# A nanobody against the helical face of an ABM domain

The surface this nanobody covers is mostly helical, with small hydrophobic side chains and prolines set among charged and polar residues. It belongs to an ABM domain-containing protein from Enterobacterales.

Target sequence: MHSLINVIAYITAKPGHETIVERALKVAEQAVQAEAGCQSYVLTQDIQQPRRYVMLECWSSQDALDTHMQQPPFKTLLAEIDGLAELEVVVTKTLAE

Starting nanobody: QWQLVESGGGLVQAGGSLRLSCTASGFPEPIYAWGWYRQTAGNEREWVALINSRGTTNYADSVKGRFTISRDNAKNTVYLQMNSLKPEDTAVYYCTASVFPDAFTLDVYWGQGTPVTVSS

Modelled complex:
Amino acid sequence: MHSLINVIAYITAKPGHETIVERALKVAEQAVQAEAGCQSYVLTQDIQQPRRYVMLECWSSQDALDTHMQQPPFKTLLAEIDGLAELEVVVTKTLAE
Amino acid sequence: QWQLVESGGGLVQAGGSLRLSCTASGFPEPIYAWGWYRQTAGNEREWVALINSRGTTNYADSVKGRFTISRDNAKNTVYLQMNSLKPEDTAVYYCTASVFPDAFTLDVYWGQGTPVTVSS
């Protein structure tokens, strides 16, 4: 079985920019569903900090993730949130047992 | 019937400059974001640059400081100014246009490509 790649992306909107940031993330969520190797791509929100969004992602391989990061939906998202939010990305593999 | 027409490619010596253009026509929606990609033989298309409707730009690390993307909304045109060209920049360059047909849908359209050759 090939090792899946998990991504936890934290997007914290600056005050006053929540609506713009959330909309940009929803656009990305919809567009990314069809990308090759996308196993899941789900937008969530921190219950305790509403300006903090978390994209929960799973990719079939590192190559699929690398390709995704080159595609127009992701590049468009980065341009949309530039200066309006802070982004932190953690990439993990699932530990066996 | 929509069209994306690239122009400005060709042969140039290393260290030289080229300016690529891509003009959109026949789109039912305003162009939201423009991009440039390039492809060498036997490889996947590589992202080069993007500019959105607010003028925010992003560049691939390999071209930062040498390439500049810009847009002219009145002419429905995107440009890629390529300076300090290297043989490694040799590729077919494609423009992309992205539109929002509704609030959450992003449609992406690709041009046919314009070849650029940088000789050493």

At the outset, the binder's CDR1 and CDR2 loops gather around target A79 and E80, its framework covers P72 and K75, and CDR3 reaches across to K26, V27 and Q30. Numbering is sequential along each chain and follows no antibody scheme.

Each candidate is the running best with mutations chosen by a script. All structures and binding outcomes here are computed predictions, and none comes from an experiment.

## CDR2 and the middle of CDR3

With L50I and N58I, the binder is predicted to bind much more tightly than the starting design. I50 keeps the leucine's contact with target K75 and adds T76, while I58 settles against L78 and A79, which the asparagine only grazes. Binder F104 also picks up target R23. A nonpolar side chain plausibly suits the L78 patch better than an amide, though neither mutation is tested alone. Both carry forward.

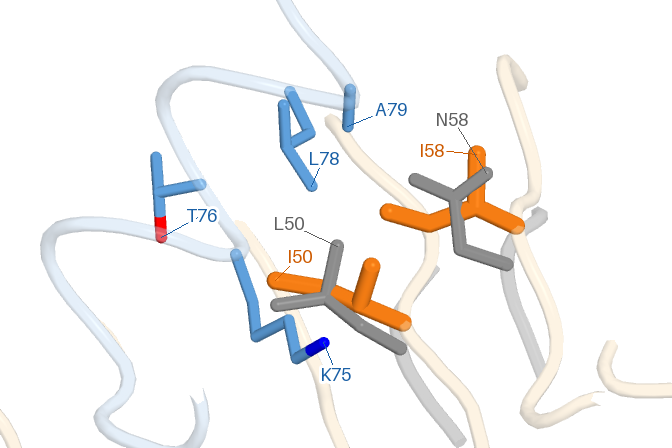
L50I and N58I beside target K75, T76, L78 and A79, with old side chains gray, new ones orange and target residues blue. Only one of the repeated predictions is pictured each time, with dashes for its possible hydrogen bonds; some don't hold up in repeat predictions, and the text doesn't count them.

After N52Y and A103Q, the binder is expected to bind far more loosely. In the running best, N52 hydrogen-bonds to target E80 and the backbone of A79, and the backbone of A103 bonds to target R23. Tyrosine may be too bulky for the asparagine's place, but the candidate has no reliable pose to show it.

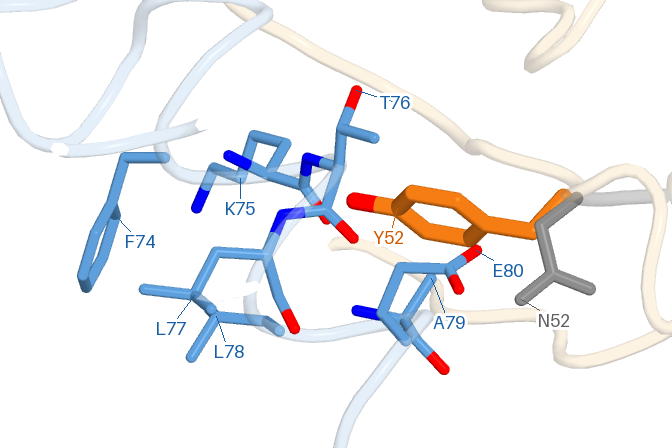
N52Y laid onto the earlier design's pose, beside target residues F74 to E80.

Following I58L and F104V, predicted binding is enhanced. L58 covers target L78 and A79 as isoleucine does, and binder I50 gains A79. V104 only skims the target, giving up the phenylalanine's packing against R23 and K26. Leucine may fit its patch better, but the contacts do not clearly explain the gain. This becomes the running best.

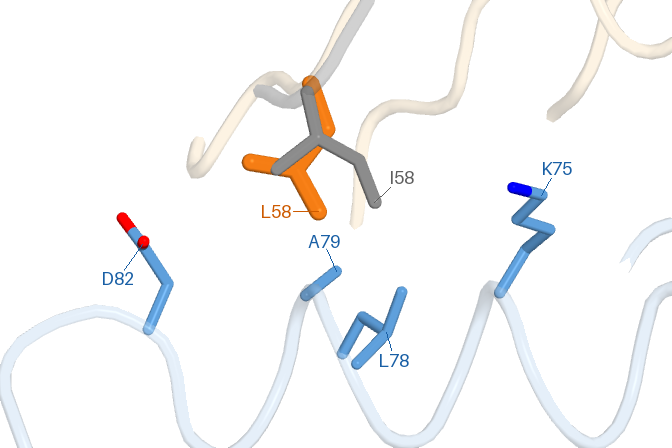
I58L beside target K75, L78, A79 and D82.

With F100V and V104F, computed affinity increases again. Shrinking position 100 gives up its contact with target V27, while the restored F104 lies across R23, K26 and V27. Binder Y32 gains target T76, and binder L106 gains target A31. The loop may settle better with its aromatic ring at 104 than at 100. Both mutations are kept.

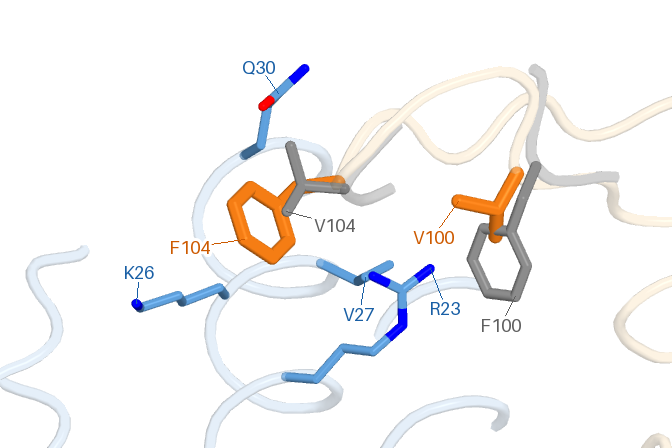
F100V and V104F beside target R23, K26, V27 and Q30.

## Around target T76 and E80

The candidate carrying N52S and L58F is modelled as binding much more loosely. Serine stays against target A79 and E80 but lacks the asparagine's hydrogen bonds, and F58 trades A79 for D82. Binder R54 also loses its salt bridge to E80. New bonds from binder S53 to E80 apparently do not make up the difference.

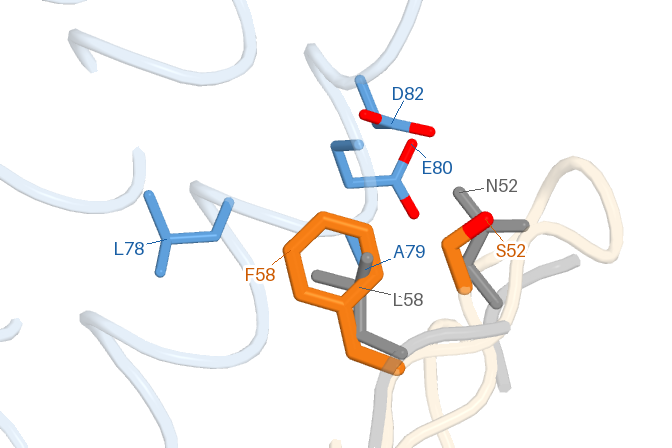
N52S and L58F beside target L78, A79, E80 and D82.

After Y32D and S98R, the predicted hold is far weaker, and the binder cannot be placed with confidence. In the running best, Y32 rests on target T76 and E80, while S98 just brushes T76. Aspartate would replace that ring with a negative charge near E80, and arginine may crowd the space that serine occupies.

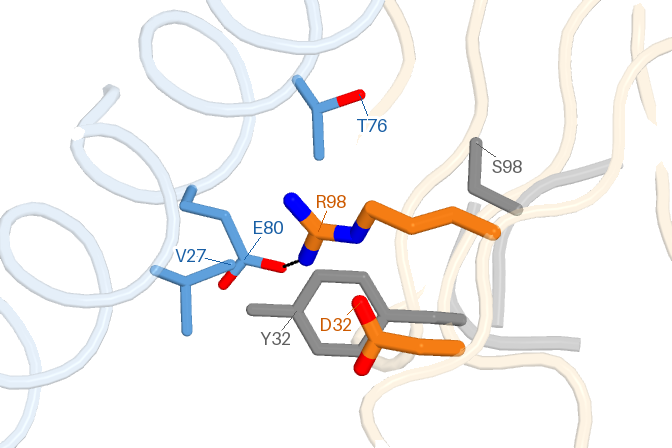
Y32D and S98R beside target V27, T76 and E80.

## CDR3 and its neighboring loops

Following L106G and V108K, computed binding is sharply reduced. Binder L106 normally nestles against target V27, A31 and P73, with V108 against P72. No dependable pose emerges, but glycine removes a hydrophobic side chain and lysine brings charge to a nonpolar contact, so either could be costly.

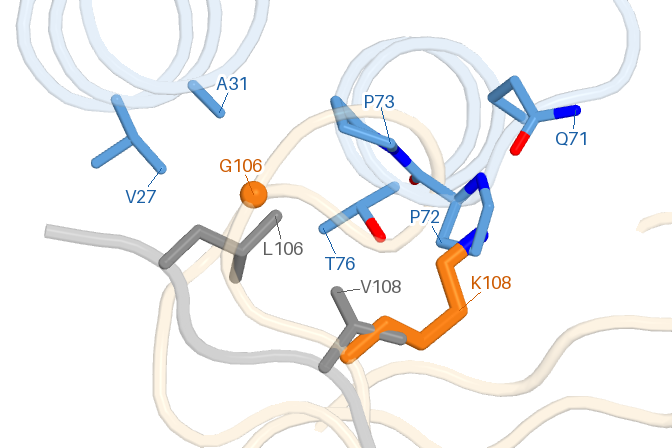
L106G and V108K laid onto the earlier design's pose, near target V27, A31, P72 and P73.

With F104L and L106I, affinity is expected to fall steeply. L104 holds target K26 but loses R23 and V27, and I106 exchanges P73 for T76. The hydrogen bond from binder T105 to target Q30 disappears too. Both replacements are hydrophobic, which suggests that shape matters here as well as chemistry.

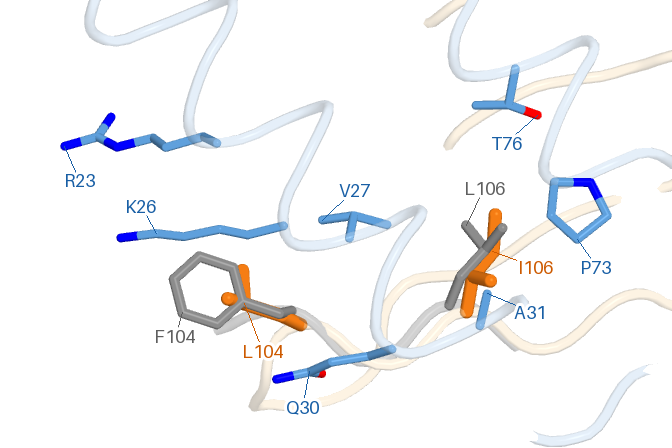
F104L and L106I beside target R23, K26, V27, Q30, A31, P73 and T76.

R54H and L58Y give a binder predicted to bind much more loosely, with no trustworthy pose. Histidine is shorter than arginine and mostly neutral, so it is unlikely to preserve the salt bridge to target E80. Tyrosine may also be too large where leucine meets target L78 and A79.

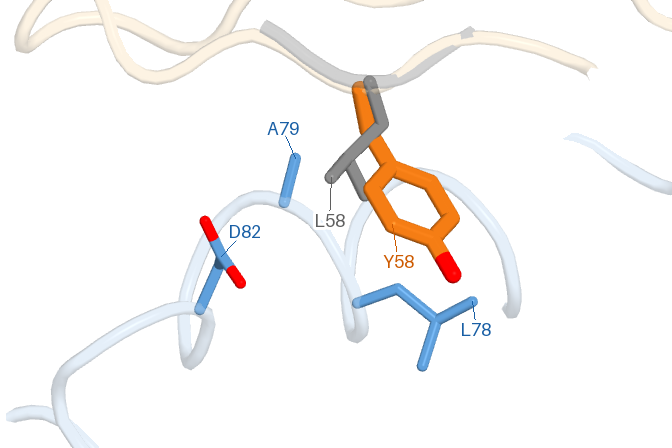
L58Y beside target L78, A79 and D82.

After A103E and F104V, the binder is expected to bind about as before. Position 103 loses its backbone bond to target R23 and only grazes V27, while V104 touches Q30 in place of R23, K26 and V27. The contacts do not explain why these losses cost so little. The running best stays unchanged.

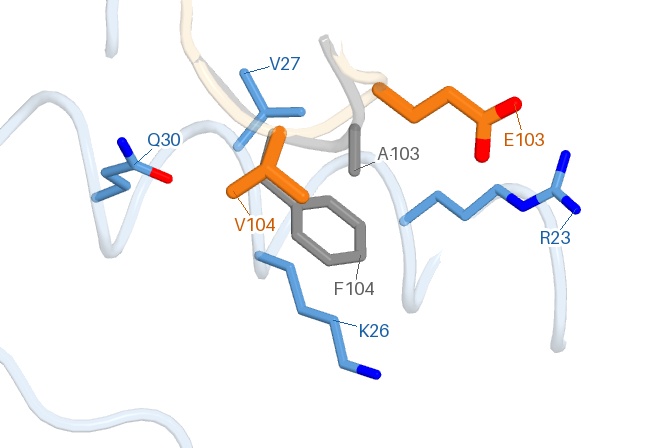
A103E and F104V beside target R23, K26, V27 and Q30.

Following Y32W and L106N, modelled binding is greatly reduced. Tryptophan retains target T76 and E80 and adds V27, but N106 keeps only A31, and binder W47 loses its backbone bond to target Q70. A polar amide in the leucine's hydrophobic niche is a plausible cause, although the larger ring may contribute.

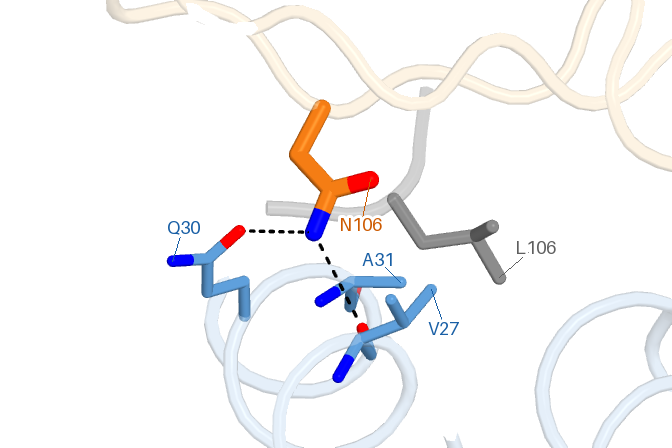
L106N near target V27, Q30 and A31, with the old binder laid onto the new pose.

With A103D and L106V, predicted affinity decreases. D103 loses the bond to target R23 and finds no stable partner. The shorter V106 holds V27 and A31 but no longer reaches P73. Binder T105 again lets go of target Q30, and extra packing by binder Y32 and A33 seems not to compensate.

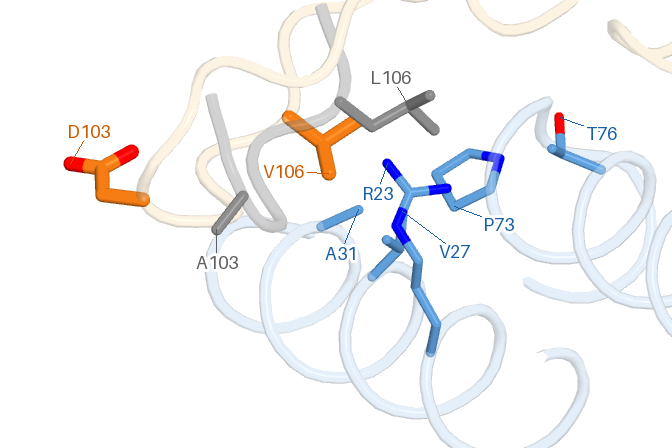
A103D and L106V beside target R23, V27, A31 and P73.

## Along target K75 to D82

The candidate with N52Y and A103W is computed to bind far more loosely, and its placement is uncertain. Tyrosine at 52 has now fared poorly alongside different mutations at 103. That points toward the loss of the asparagine's compact bonding to target A79 and E80, without isolating it.

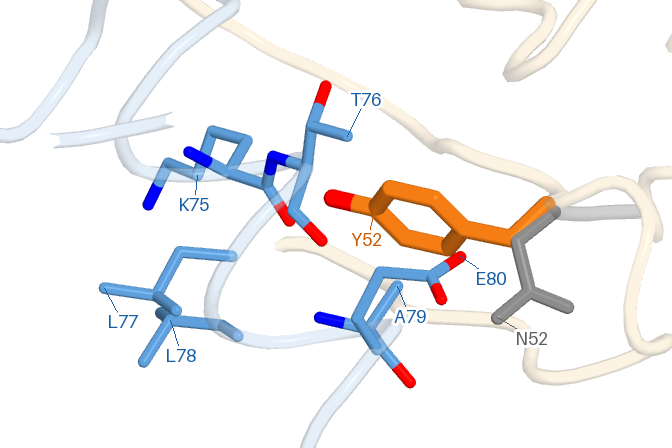
N52Y laid onto the earlier design's pose, beside target residues K75 to E80.

After I50Y and R54N, much weaker binding is expected. No convincing pose is available, but tyrosine could overfill the space where I50 meets target K75 and T76. Neutral asparagine also cannot replace the arginine's charge pairing with target E80.

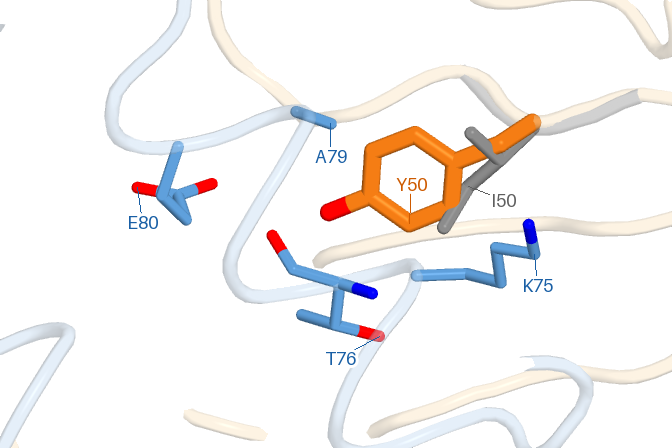
I50Y laid onto the earlier design's pose, beside target K75, T76, A79 and E80.

Following T56I and F104P, predicted binding is strongly reduced. I56 touches target A79 and D82 just as threonine does. P104 keeps K26 and V27 but loses R23, and the bond from binder T105 to target Q30 breaks. Since valine can be tolerated at 104, proline's constraint on the backbone may matter more than the missing ring, and T56I may share the blame.

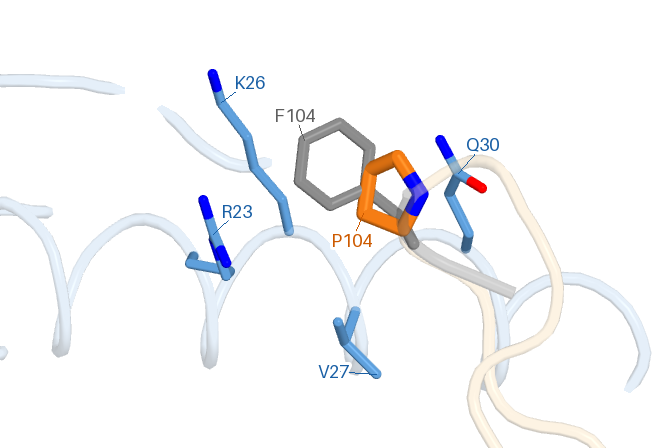
F104P beside target R23, K26, V27 and Q30.

## The niche between target V27, A31 and P73

With Y32D and L106H, computed affinity drops a long way, leaving no well-defined pose. Aspartate again risks repelling target E80, while histidine would put a polar ring into the nonpolar site that leucine fills.

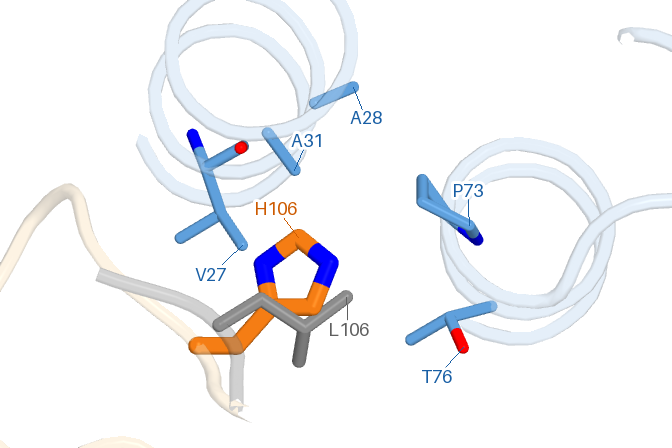
L106H laid onto the earlier design's pose, near target V27, A31, P73 and T76.

Given N52H and L106F, the binder is predicted to bind much more loosely. F106 keeps the leucine's partners and adds target P72 and T76, while H52 bonds to E80 but not to the backbone of A79. Binder R54 gains target D82 and L84 but loses its salt bridge, Y32 leaves target E80, and T105 loses target Q30. The larger rings seem to gain contact at the expense of surrounding polar interactions.

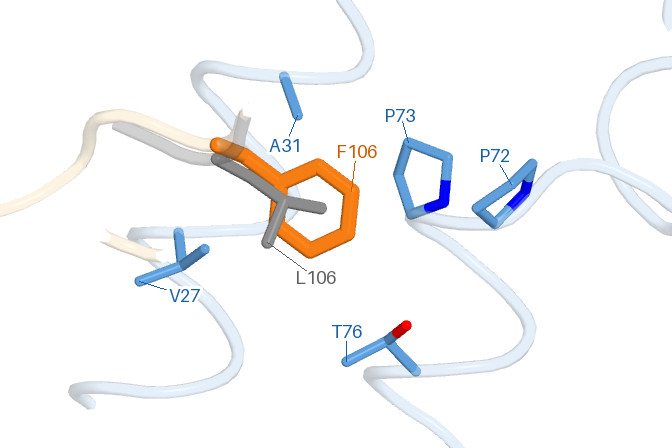
L106F beside target V27, A31, P72, P73 and T76.

## The whole interface

The best design overall is the candidate produced by F100V and V104F. It differs from the start by L50I, N58L and F100V, and is predicted to bind far more tightly, with a confidently modelled interface.

Final nanobody: QWQLVESGGGLVQAGGSLRLSCTASGFPEPIYAWGWYRQTAGNEREWVAIINSRGTTLYADSVKGRFTISRDNAKNTVYLQMNSLKPEDTAVYYCTASVVPDAFTLDVYWGQGTPVTVSS

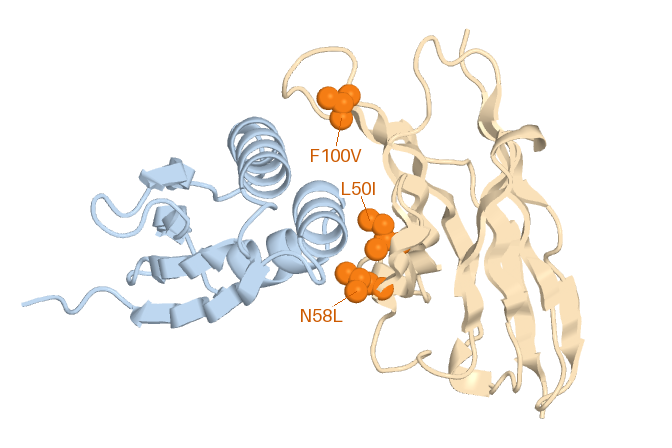
The final complex, with the target pale blue, the binder pale orange and side chains that differ from the start as orange spheres.

Because mutations come in pairs, preferences at single positions are inferences. Along target K75 to A79, the predictions favor medium-sized aliphatic side chains, with isoleucine at binder position 50 and leucine at 58. Around target E80, they favor an aromatic Y32, a compact hydrogen-bonding N52 and a positively charged R54.

In CDR3, they favor leucine at 106 against target V27, A31 and P73, with T105 positioned to bond to target Q30. Every candidate seen to lose that bond has weaker predicted binding. A small V100 with an aromatic F104 works well, though 103 and 104 allow some variation. Binder V108 and the framework's Y37 and W110 provide nonpolar cover for target P72.

The predictions argue against rings at binder positions 50, 52 and 58, an acid at 32, loss of the charge at 54, and changes to the size, shape or polarity of L106. On this surface, they reward close hydrophobic fit that leaves the polar links to target E80 and Q30 intact.